Interviewer: The target is a WG containing repeat family protein from Paenibacillus: MDETGNVVIPPQFSSVSPFSEGLAGVSIDGDKYGFINKLGEFVIPPQYYQVKDFSEGLAGFRFKTGGKWGYLNSLGEAVIRPKFQTVWAFVDGLAPVESKDRYGYIDRKGRYVLKNVFNTAHELKSGLGLVTYDGEWGYIDRYGHWVYKPNPG

The starting design is a 64-residue minibinder: DKRSRRMKDKMIVKFIPELLDKFGEKAHPFIYEFLREVNSNDLTIEQLRELQKKYREKAEKALQ

Where do they meet?

Designer: The target offers H122, L130, E136, W137 and Y139 on strands, with loop residues including K125, S126, L128 and Y148. Binder helix 1 runs from target W137 toward K125, and helix 2 returns past L128, Y139 and Y148 to E136. All structures and binding effects here are computed, not measured.

Interviewer: How does N39T fare against the starting design, our first template?

Designer: It is predicted to fare worse. Binder N39, on helix 2, rests against target E136 and hydrogen-bonds to the backbone of W137. The mutant has no reliable binding pose, so I can only infer that the shorter threonine cannot reach that backbone. N39 stays.

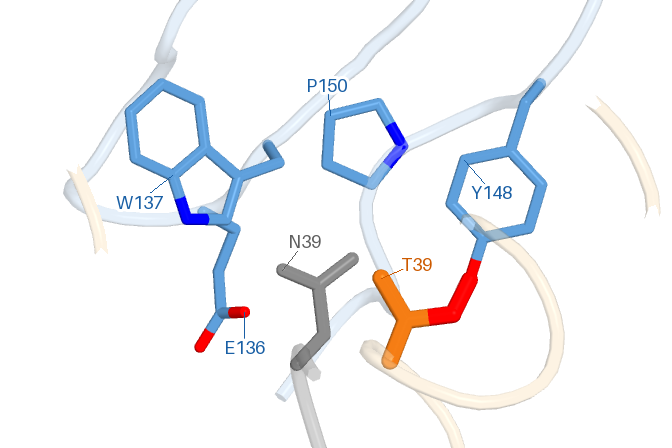
N39T, with the old side chain gray, the new one orange, and target E136, W137, Y148 and P150 blue. Dashes in these pictures mark polar contacts in a single prediction; the text goes by what most predictions agree on, which may be fewer bonds.

Interviewer: What does P17N do to affinity?

Designer: It raises predicted affinity greatly. Both residues touch target K125 from helix 1. Elsewhere, the backbone of binder R36 gains a hydrogen bond to target Y148, while binder L20 loses target S126 and L128. Proline cannot donate a backbone hydrogen bond, so replacing it may let the helix settle better. P17N joins the template.

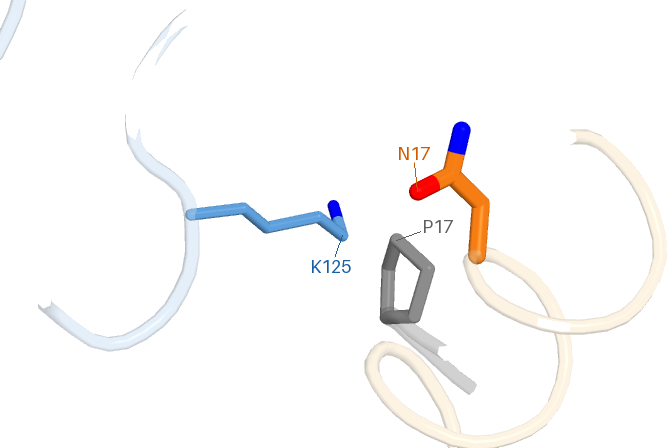
P17N beside target K125.

Interviewer: What is the expected outcome of L20Y+N39W?

Designer: Probably much weaker binding. In the template, binder L20 touches target K125, and N39 bonds to the backbone of target W137. The mutant cannot be placed with confidence. Trading a small amide for bulky tryptophan is a plausible cause, but the tyrosine may contribute too. Neither is kept.

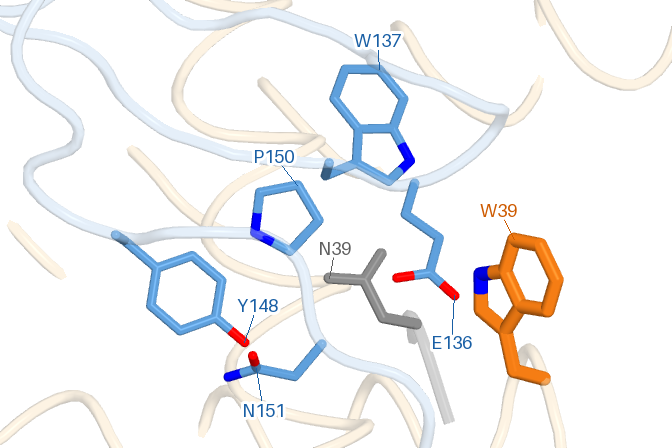
N39W laid onto the earlier design's pose, near target E136, W137 and Y148.

Interviewer: Can I order I12V+I16H without worrying about losing binding?

Designer: Going by the prediction, yes: binding should improve. On helix 1, V12 keeps the isoleucine's contact with target W137. Where I16 touches only target L130, H16 also reaches K125 and Y139, hydrogen-bonding to the latter. Helix 2 gains contacts with target S126 and Y139 and loses some with Y148. A ring that both packs and hydrogen-bonds seems suited to this spot, though the credit cannot be divided. Both changes enter the template.

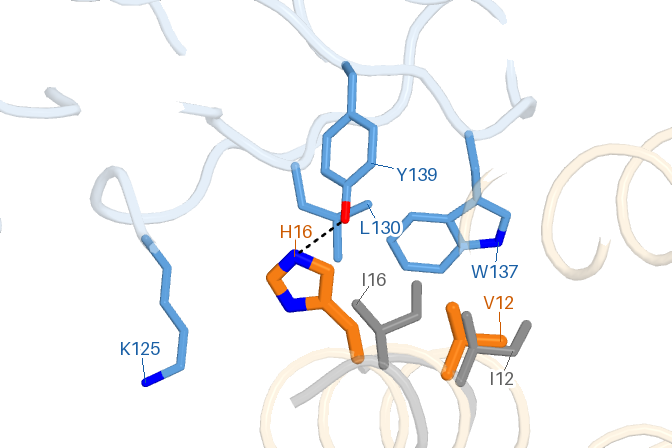
I12V+I16H with target K125, L130, W137 and Y139.

Interviewer: True or false: E25R makes this a weaker binder.

Designer: True, it is predicted to weaken. Binder E25, on helix 2, only grazes target S126. Arginine makes fuller contact there, and binder L35 picks up target Y148, so the contacts don't explain the loss. Positive charge near target K125 might be unwelcome. E25 stays.

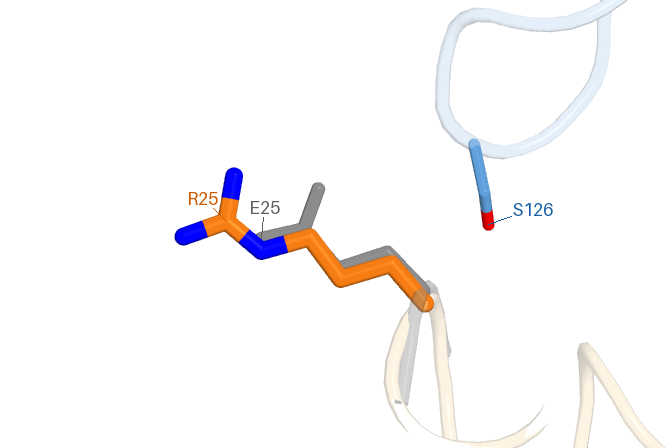
E25R next to target S126.

Interviewer: True or false: R5Q+N39F binds less tightly than the template.

Designer: True, far less tightly in the prediction, with no dependable pose. In the template, binder R5 hydrogen-bonds to the backbone of target G135, and binder N39 to target Y148 and the W137 backbone. Phenylalanine cannot make such bonds, and glutamine may fall short of arginine's reach. Either could hurt, and both are dropped.

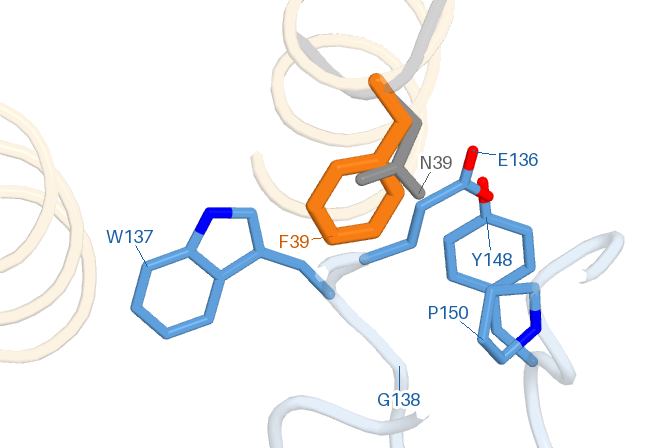
N39F laid onto the earlier design's pose, among target E136, W137, G138 and Y148.

Interviewer: How does Y32F compare with the template?

Designer: Its modelled binding is about equal. Binder Y32, on helix 2, has no consistent partner in this template, whereas phenylalanine lies against target L128, Y139, V147 and Y148. Losing the hydroxyl may help the ring enter that hydrophobic patch, but other contacts shift, with binder H16 leaving target K125, and there is no net gain. Y32 stays.

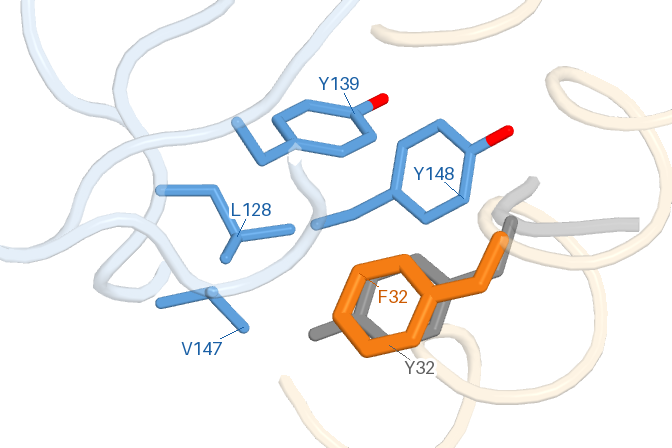
Y32F with target L128, Y139, V147 and Y148.

Interviewer: What does K26E do to affinity?

Designer: Nothing meaningful; predicted affinity holds steady. Neither side chain at this helix 2 position keeps contact with the target, which probably explains why reversing the charge matters so little. The template keeps K26.

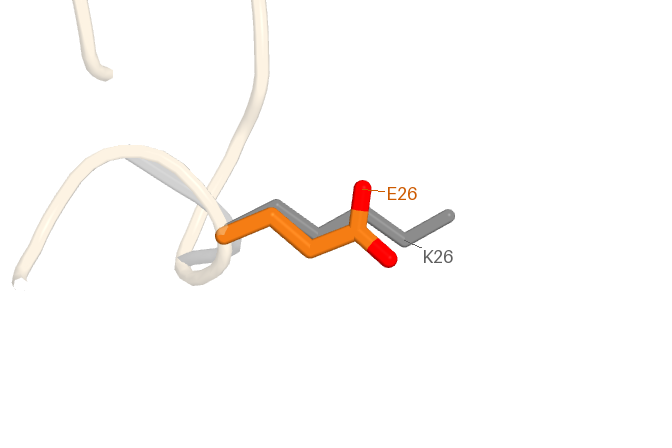
K26E, with no target residue close enough to draw.

Interviewer: What should I expect from D21N+I31P?

Designer: Probably a large loss of binding, and the pose becomes uncertain. Binder D21 forms a salt bridge with target K125, which neutral asparagine cannot preserve. Binder I31 leans on target Y139, and proline there may distort helix 2. The two effects cannot be separated, and neither change goes forward.

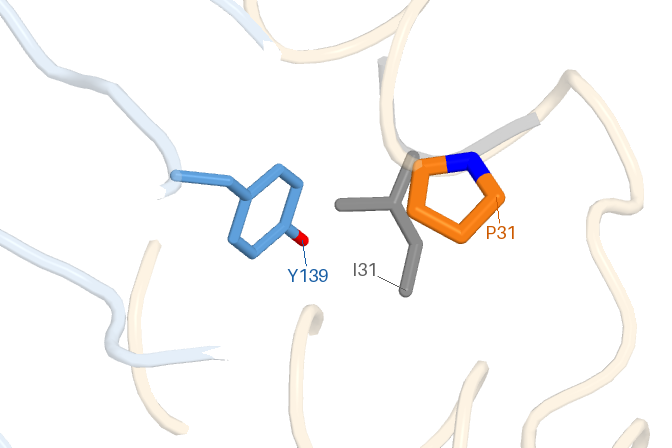
I31P beside target Y139.

Interviewer: Can I order S4E without risking binding?

Designer: Yes, binding is expected to hold steady. Position 4, early in helix 1, has no lasting target contact as serine or glutamate, so the added charge seems to have little to act on. The template keeps S4.

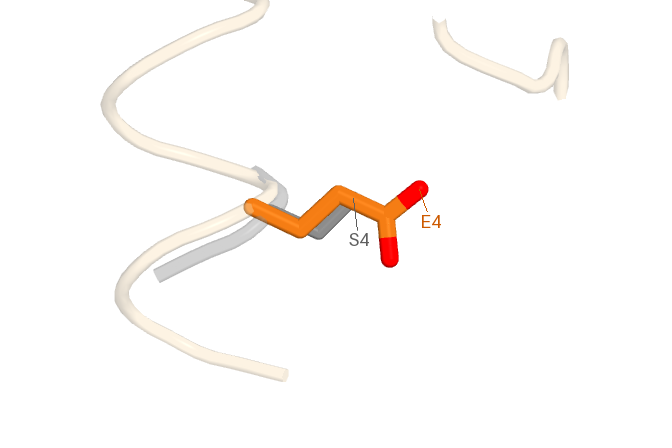
S4E, with no target residue near enough to show.

Interviewer: True or false: R36P weakens the binder.

Designer: True, computed binding drops. Proline touches target Y148 just as arginine does. Binder L35 gains target G138 and Y148, while binder H16 loses target K125. I suspect that proline strains helix 2, a cost the contacts alone would not show. R36 stays.

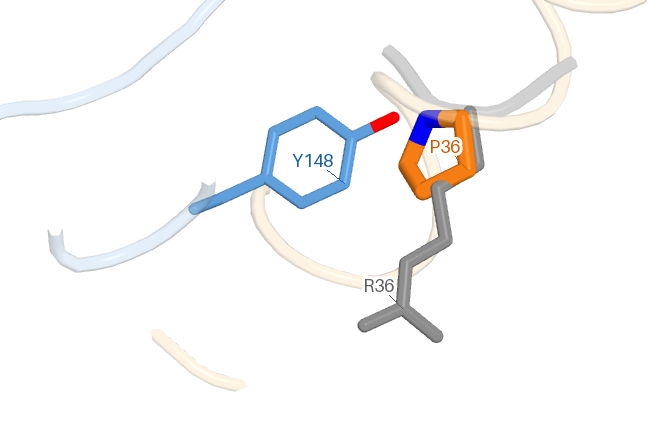
R36P against target Y148.

Interviewer: True or false: L20V+Y32R binds less tightly than the template.

Designer: False; predicted binding is roughly equal. The smaller V20 keeps target K125 but gives up S126, while binder R32 and L35 both gain contact with target Y148. The changes may each be harmless, or they may offset each other. The template stands.

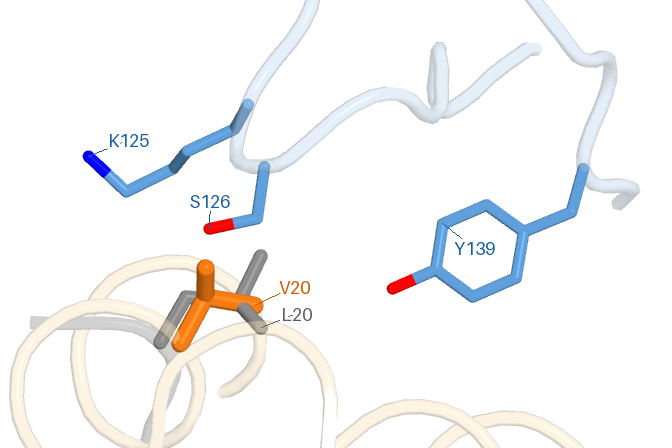
L20V near target K125, S126 and Y139.

Interviewer: How does L20I+R36F fare?

Designer: Far worse, by prediction, with no trustworthy pose to inspect. In the template, binder L20 meets target K125 and S126, and binder R36 meets target Y148. Isoleucine branches closer to the backbone, and phenylalanine replaces a flexible, charged chain with a rigid ring. Either might fit poorly, and neither is adopted.

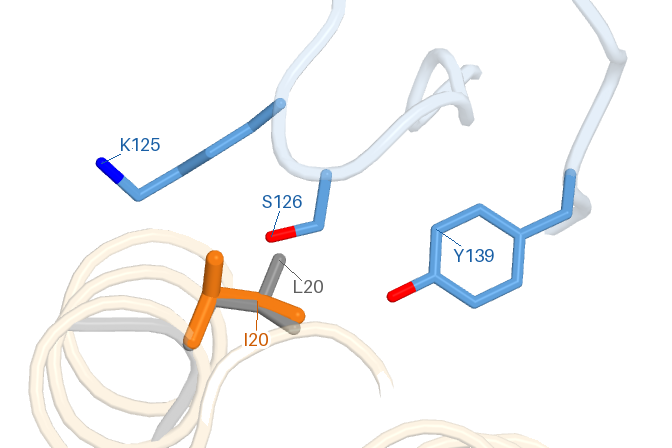
L20I laid onto the earlier design's pose, by target K125, S126 and Y139.

Interviewer: What does L20E do to affinity?

Designer: It lowers modelled affinity. Glutamate stays against target K125 and hydrogen-bonds to S126, but binder H28 loses its contact with that serine. The new bond may not repay the cost of taking a carboxylate partly out of water where leucine offers nonpolar packing. L20 stays.

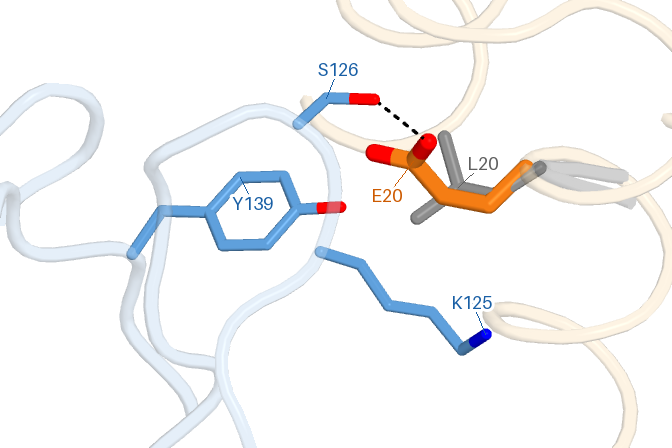
L20E with target K125, S126 and Y139.

Interviewer: What is the expected outcome of N39H?

Designer: Probably sharply diminished binding. Histidine touches and hydrogen-bonds to target E136, but loses asparagine's packing against W137 and its bonds to the W137 backbone and Y148. Taken with N39T, this suggests that polarity is not enough, and that the amide's length and geometry matter. N39 stays.

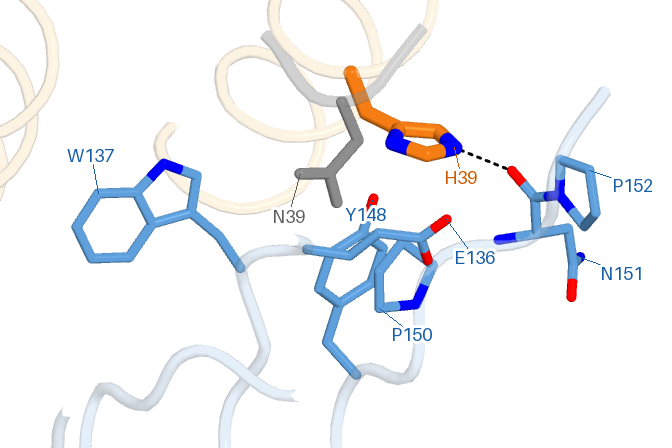
N39H among target E136, W137, Y148 and P150.

Interviewer: Can I order V12L without worrying about binding?

Designer: No, binding is predicted to fall steeply. Leucine keeps target W137 and adds L130, but binder H16 loses target K125 and binder H28 loses target S126. Y32F shares those losses without harm, so they hardly explain the drop. Valine and the original isoleucine both branch next to the backbone, and that shape may sit better here. V12 stays.

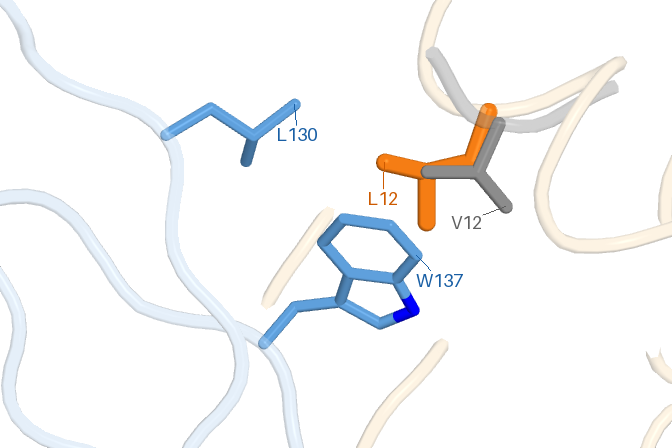
V12L beside target L130 and W137.

Interviewer: True or false: H28L makes this a weaker binder.

Designer: False, it is predicted to bind more strongly. Binder H28, on helix 2, touches target S126, L128 and Y139, while leucine touches only L128. Target Y148 gains contact with binder L35 and a hydrogen bond to the R36 backbone, but loses its packing with R36 and its bond to N39. Binder L20 also leaves target S126. Matching leucine with leucine may be worth more than histidine's wider reach. H28L joins the template.

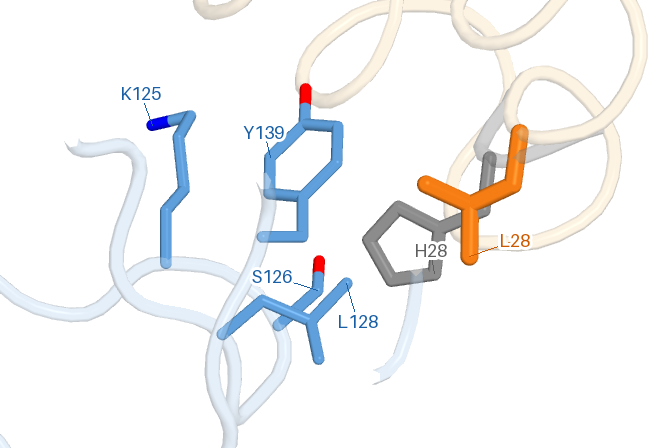
H28L with target K125, S126, L128 and Y139.

Interviewer: Which design comes out best overall?

Designer: The one carrying I12V+I16H+P17N+H28L, which has a confidently modelled interface and far better predicted binding than the start: DKRSRRMKDKMVVKFHNELLDKFGEKALPFIYEFLREVNSNDLTIEQLRELQKKYREKAEKALQ

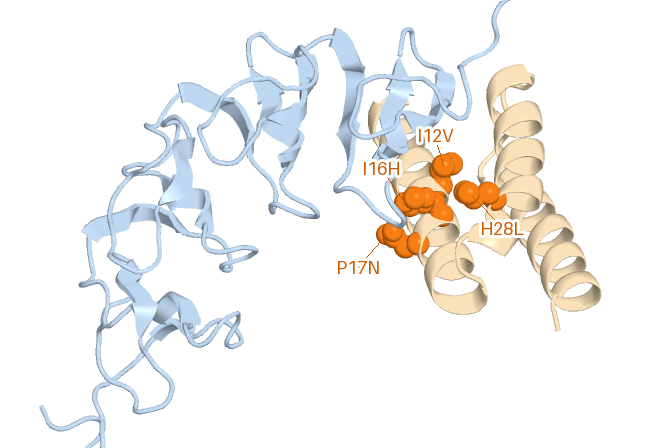
The final complex, with the target pale blue, the binder pale orange and the side chains that differ from the start as orange spheres.

Interviewer: So what does this target want from a binder?

Designer: The predictions favor two helices covering its hydrophobic residues, with polar anchors at the edges. On helix 1, binder D9, V12 and V13 gather around target W137, with valine preferred to leucine at 12. H16, favored together with V12, covers target L130 and hydrogen-bonds to Y139. Binder N17, a nonpolar L20 and an acidic D21 surround target K125, and binder R5 reaches the backbone of target G135.

On helix 2, they favor leucine at 28 against target L128, with binder I31, Y32 and L35 over the aromatic patch of W137, Y139 and Y148. Position 39 appears to need asparagine for the target's W137 backbone, since every mutant replacing it loses predicted binding.

They argue against proline at the helical positions tried, glutamate at 20 and arginine at 25, while tolerating glutamate at 4 and 26, away from the interface. Extra contacts alone do not promise better predicted binding; side-chain shape and chemistry seem to count for more.